# Fitting a helical minibinder to an S4 domain

How should a protein cover a surface that is both greasy and acidic? The target, an RNA-binding S4 domain-containing protein from Negativicutes, presents nonpolar side chains such as isoleucine, methionine and valine beside aspartates and glutamates. A binder must bury the former while keeping the latter paired or in water.

Target sequence: MEDIAISTPSINLDQLLKWAGIIDTGGQIIPMLEDSMIKLNGNVVSERRKKIYPGDVIEIDGVGKYKVIPE

Starting binder, 91 residues long: MPKSPTEREEERLRKILRRLRRIERILRRYENFYWYQYEKYRNGGSPEAYKLAKYAKKQFRKVLRIYLLVLRLIRRLQRRLRALRKARRKQ

Structure prediction before any mutation:
């Protein structure tokens, strides 16, 4: 499981993936959401701007899990 | 003086990392290419444009998965390389 450190109390999902280098632009999340490719704490997420907090776990199908942690 | 086993392993890991970094750059280029194709055709309005956008979207997701797996491998090897360097400095 890889960690993603954030310095804010929360972050939108698309911003998180961009910050982590998973996508280059926020719009790139749209095909991922349409394919149910992203889970938040075990549940498929469909909201591009879902708020993510430290302690949350993001899973990308076919890749693995990322733990969100504070800086 | 022959290289120690630790020095040989460090050299081997550096060579592998150079190859993986090249593969990473190539994968990012293909990812961007398919994203560009998707954006180009997503609002085209014809059956042909729809088919091209759908294909590009599938390829974008496929390349993205491979890219992220390569990044995980690179990160793992970088951690191993740091551990080998740390062990050598203590000698």
């Amino acid at each position: 499981m890889e960690d993603i450190a954030i310095s804010t109390p929360s972050i939108n999902l698309d911003q998180l993936l961009k910050w982590a280098g998973i996508i280059d632009t926020g719009g790139q999340i749209i095909p991922m959401l349409e394919d149910s490719m992203i889970k938040l704490n075990g549940n498929v997420v469909s909201e591009r701007r879902k708020k993510i907090y430290p302690g949350d776990v993001i899973e990308i199908d076919g890749v693995g899990k990322y733990k969100v942690i504070p800086e | 003086m022959p290289k120690s086993p630790t020095e040989r392993e460090e050299e081997r890991l550096r060579k592998i990392l150079r190859r993986l970094r090249r593969i990473e750059r190539i994968l990012r280029r293909y990812e961007n290419f398919y994203w560009y194709q998707y954006e180009k055709y997503r609002n085209g309005g014809s059956p042909e444009a729809y088919k091209l956008a759908k294909y590009a979207k599938k390829q974008f997701r496929k390349v993205l998965r491979i890219y992220l797996l390569v990044l995980r491998l690179i990160r793992r090897l970088q951690r191993r390389l740091r551990a080998l360097r740390k062990a050598r400095r203590k000698q």

The structures and binding outcomes here all come from computation, and none has been measured in an assay. Each mutant is made from the best design so far, the incumbent, and compared with it.

## The nonpolar patch and its acidic neighbours

The L68R mutation severely compromises predicted affinity. On binder helix 2, L68 nestles against target I22, I60 and V63, whereas the arginine mutant has no reliable bound pose. Burying a charge among these hydrocarbons is probably costly, so leucine stays.

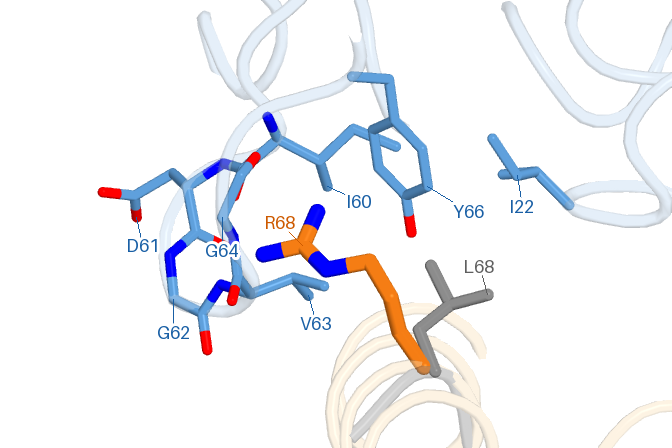
L68R overlaid on the incumbent's pose near target I22, I60 and V63, with the old side chain gray, the new one orange and target residues blue. Each close-up shows one of several predicted models, with close polar atoms joined by dashes; the text goes by what most predictions agree on, which may be fewer bonds.

Predicted binding after L64E is greatly reduced. Binder L64, one turn away, rests on target M32, and with glutamate the model cannot place the binder confidently. A carboxylate would give up water here and get little in return from methionine. The incumbent stands.

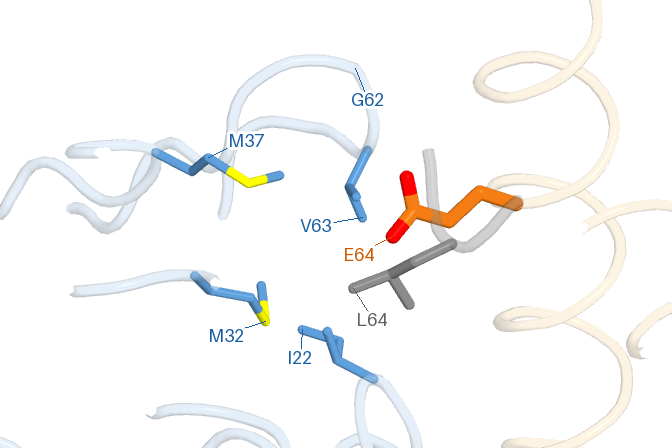
L64E beside target I22, M32 and M37.

Two changes are made together, E31I+R72T, and the computed outcome is a steep decline. Binder E31, on helix 1, only grazes target I22 and Q28. Binder R72 lies along target E2 and G64 and hydrogen-bonds to the K65 backbone. Threonine may be too short for that job, but the mutant's pose is uncertain and the mutations cannot be judged separately. Neither is kept.

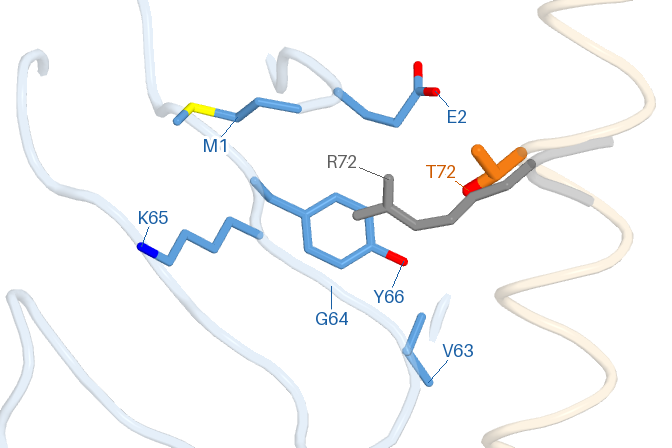
R72T overlaid on the incumbent's pose near target E2, G64 and K65.

With N32H+R79E in place, the binder is predicted to bind more loosely. Binder N32 brushes target D24 and Q28, while R79, far along helix 2, forms a salt bridge with target E2. No dependable pose emerges. Setting one glutamate against another is a plausible cause, though the histidine could contribute, and both are dropped.

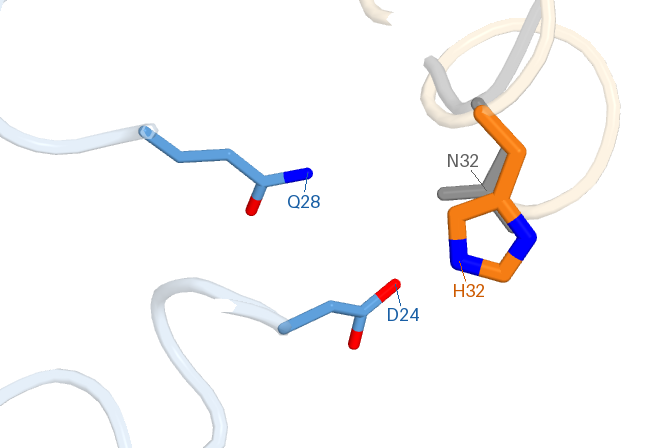
N32H overlaid on the incumbent's pose near target D24 and Q28.

With R28E+R61S, the binder is expected to bind far less avidly. Binder R28, on helix 1, pairs with target D24 and hydrogen-bonds to the G21 backbone. Binder R61, on helix 2, pairs with target D35 and lies over P31 and M37. The mutant, whose placement is unresolved, reverses one charge and removes another along with most of its side chain. Either could matter, and the pair is discarded.

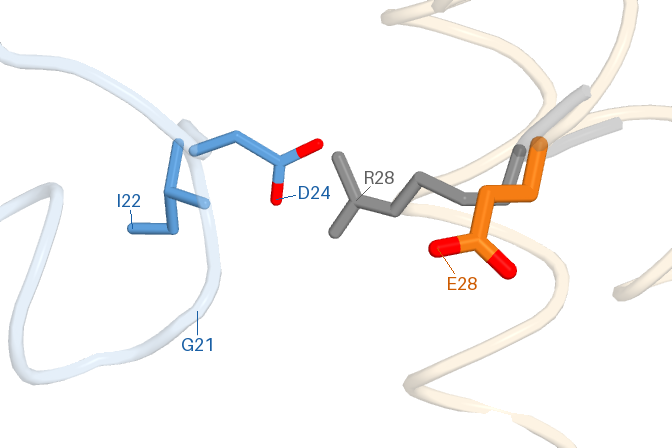
R28E overlaid on the incumbent's pose near target G21 and D24.

The R65L mutation lowers predicted affinity. On binder helix 2, R65 bridges target D35 and D61, hydrogen-bonds to the D61 backbone and leans on M37 and V63. Leucine could imitate its greasy stem but not its charged tip, which may explain why no convincing complex is found. Arginine is retained.

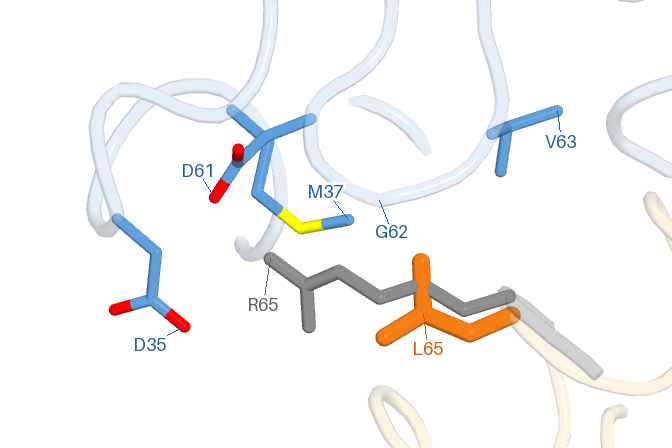
R65L among target D35, M37, D61 and V63.

Modelled binding after K57F+L68Y is much weaker. Binder K57, on helix 2, touches target P31 and pairs with E34, which phenylalanine cannot do. Tyrosine brings a bulky ring and a hydroxyl to the aliphatic patch under binder position 68. Without a trustworthy pose, lost charge and poor fit both remain possible explanations. The incumbent is unchanged.

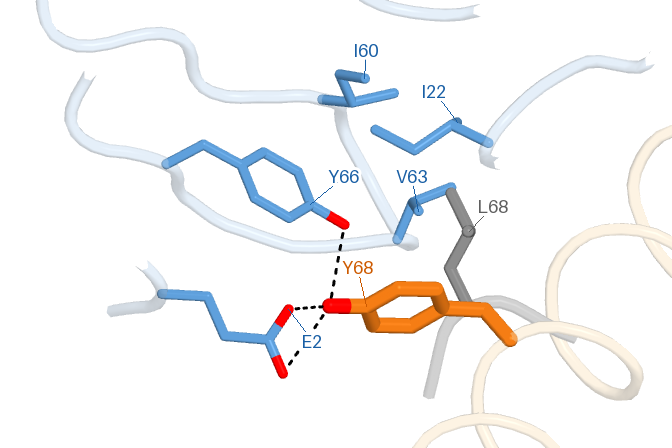
L68Y near target I22, I60, V63 and Y66.

The binder next receives K57D+R79L, and the predicted result is a large decline. Aspartate replaces the partner of target E34 with a like charge, and leucine removes the partner of target E2. The binding geometry becomes uncertain, perhaps because helix 2 loses attraction at two distant points. The share of each mutation is unknown, and neither is carried forward.

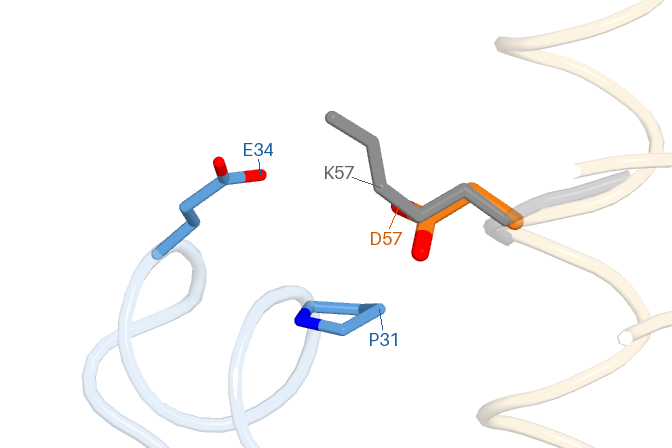
K57D overlaid on the incumbent's pose near target P31 and E34.

## Along the target helix and the neighbouring strands

Once W35F is introduced, the binder is predicted to bind far more tightly. On binder helix 1, phenylalanine covers the same target residues as tryptophan: G27, Q28 and P31. Elsewhere, binder N32 settles against target D24, and binder R65 against target G62. The smaller ring may let the two proteins seat better, though the contacts alone do not explain so large a gain. This mutant becomes the incumbent.

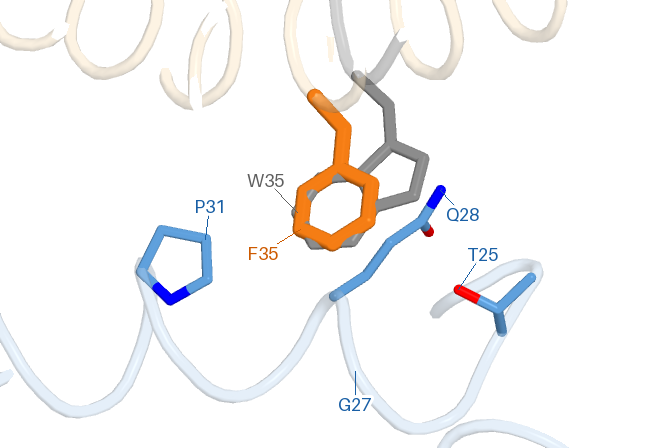
W35F against target G27, Q28 and P31.

With Y38N+R75L, the binder is expected to bind much less avidly. Binder Y38, on helix 1, rests on target P31 and hydrogen-bonds to E34, while R75, on helix 2, merely skims target E2 and A20. Neither replacement keeps a steady contact. Losing tyrosine's ring and reach is the likelier cause, but it is not tested alone. Both mutations are set aside.

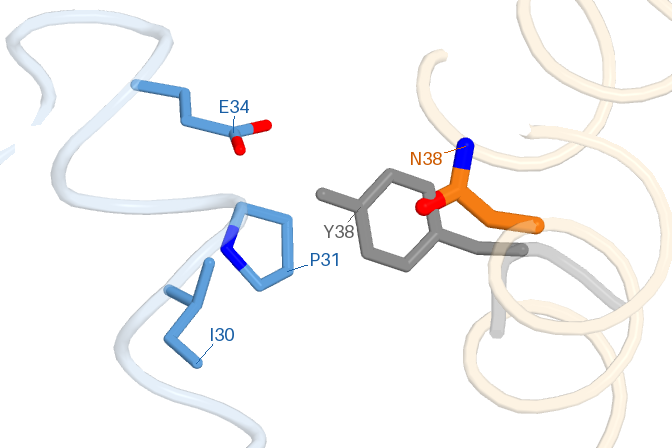
Y38N near target I30, P31 and E34.

The L68I mutation spares predicted affinity. Isoleucine meets the same target I22, I60 and V63, as suits an equally nonpolar isomer of leucine. Binder R28 gains a hydrogen bond to the target I22 backbone, binder L64 reaches target I22 and binder L71 reaches target G21. These additions bring no clear benefit, so the incumbent keeps leucine.

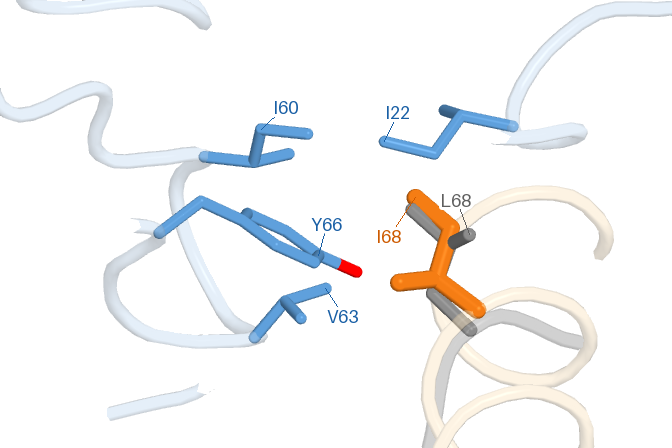
L68I against target I22, I60 and V63.

Predicted binding after R61L+L68I is improved. Binder position 61 gives up its salt bridge with target D35 and its contact with M37, and the leucine now lies against target P31, M32 and D35. Binder I68 keeps the familiar patch, and L71 again reaches target G21. Binder N32, K57 and L64 lose packing against target D24, D35 and M37, respectively.

Because L68I alone is neutral, the gain probably comes from R61L, possibly helped by the isoleucine. Covering proline and methionine seems worth more here than an ion pair. The incumbent now carries W35F+R61L+L68I.

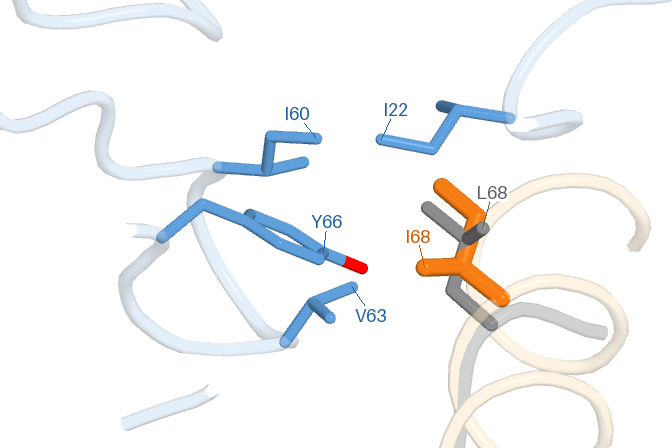
L68I, in the R61L+L68I mutant, beside target I22, I60 and V63.

The next change is F35L+L64M, and the computed outcome is a sharp decline. Binder L35 keeps target Q28 but loses G27 and P31, while binder M64 still meets target M32. Binder N32 loses its hydrogen bonds to target D24 and Q28, and binder K57 its salt bridge to target D35. Leucine may lack the flat face this spot needs, although the more flexible methionine could share the blame. Neither is adopted.

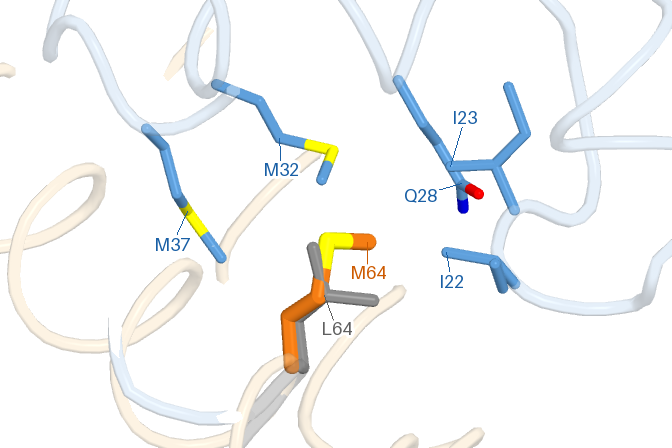
L64M near target I22, Q28, M32 and M37.

With F60Q in place, the binder is predicted to bind about as before. Binder F60, on helix 2, touches target Q28 and P31, and glutamine keeps only P31. Binder R28 gains packing with target I23 and a salt bridge to D24, binder E31 hydrogen-bonds to target Q28, and binder R42 lets go of target E34. These shifts may offset each other. Phenylalanine stays, though it appears dispensable.

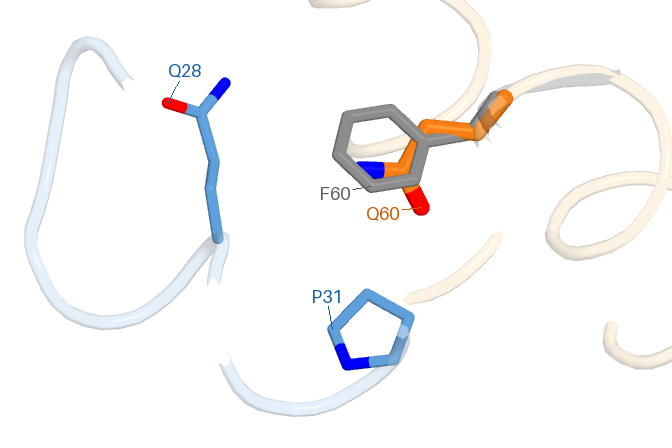
F60Q beside target Q28 and P31.

## The outer surface and the rim

With R18K, the binder is expected to bind much as before. Neither residue at this helix 1 position makes lasting contact with the target, and the positive charge is conserved. The incumbent remains.

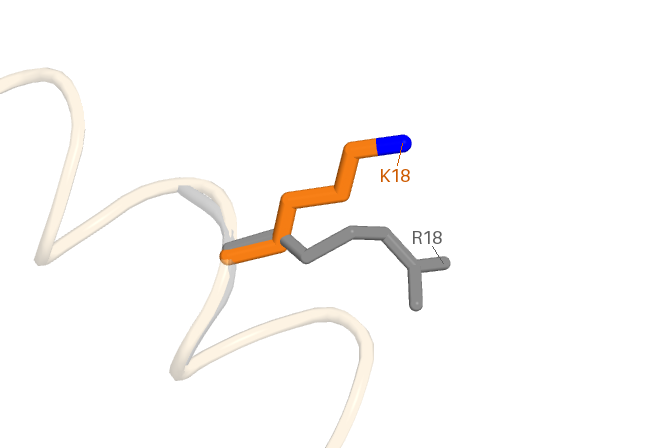
R18K, with no target residue close enough to draw.

The A49D+A56N mutations leave predicted affinity essentially unchanged. Both positions, early in binder helix 2, have no steady target partner before or after, so the new polar groups presumably remain in water. They are not carried forward.

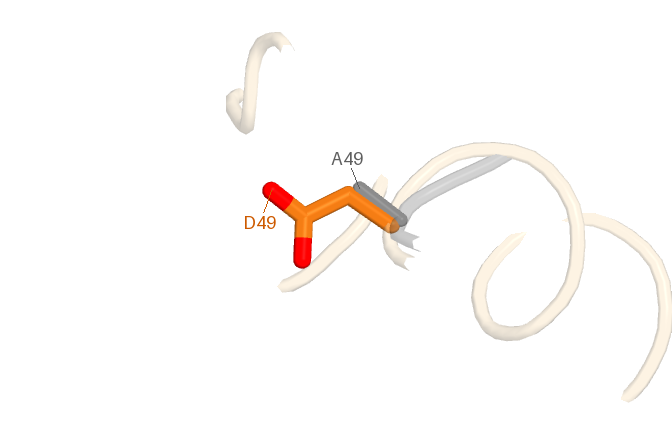
A49D, with no target residue near enough to show.

Modelled binding after E11R+L69K is about the same. Binder position 11, on helix 1, stays clear of the target. On helix 2, K69 keeps leucine's contact with target V63 and adds a hydrogen bond to the G62 backbone, while binder R72 loses touch with V63. Lysine's stem can apparently stand in for leucine while its charge stays exposed. The incumbent is retained.

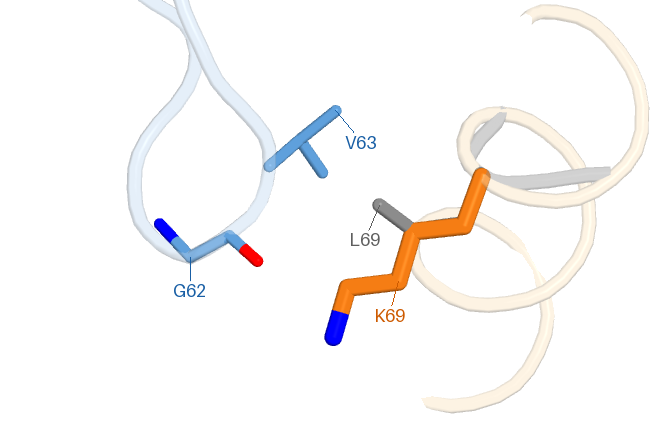
L69K beside target G62 and V63.

## What the target wants

The best design overall is W35F+R61L+L68I, with a confidently modelled interface and far stronger predicted binding than the starting binder.

Final sequence: MPKSPTEREEERLRKILRRLRRIERILRRYENFYFYQYEKYRNGGSPEAYKLAKYAKKQFLKVLRIYILVLRLIRRLQRRLRALRKARRKQ

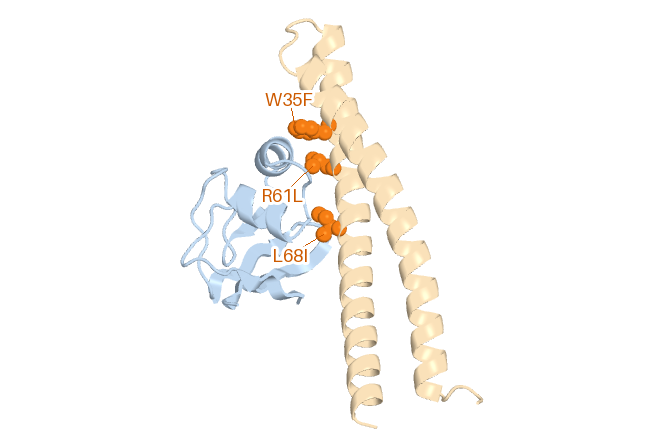
The final complex, with the target pale blue, the binder pale orange and the side chains that differ from the start as orange spheres.

The predictions favor a closely fitted nonpolar centre. That means phenylalanine over tryptophan at binder position 35, against target G27, Q28 and P31, and leucine at binder positions 61 and 64, over target M32. Binder position 68 takes leucine or isoleucine against target I22, I60 and V63.

Around this centre, they favor long side chains that reach acids and backbone groups. The clearest case is binder R65, paired with target D61. Evidence from double mutants also supports keeping binder R28 near target G21 and D24, binder Y38 and K57 at target E34, and binder R72 and R79 near target E2. Binder positions 60 and 69 accept the polar replacements tried, as do the positions away from the interface.

The models argue against glutamate at binder position 64, arginine at 68 and leucine at 65. Less directly, they discourage leucine at 35, tyrosine at 68 and acids facing the target's acids. Not every salt bridge needs preserving, however: at binder position 61, the predictions favor nonpolar cover for the target helix.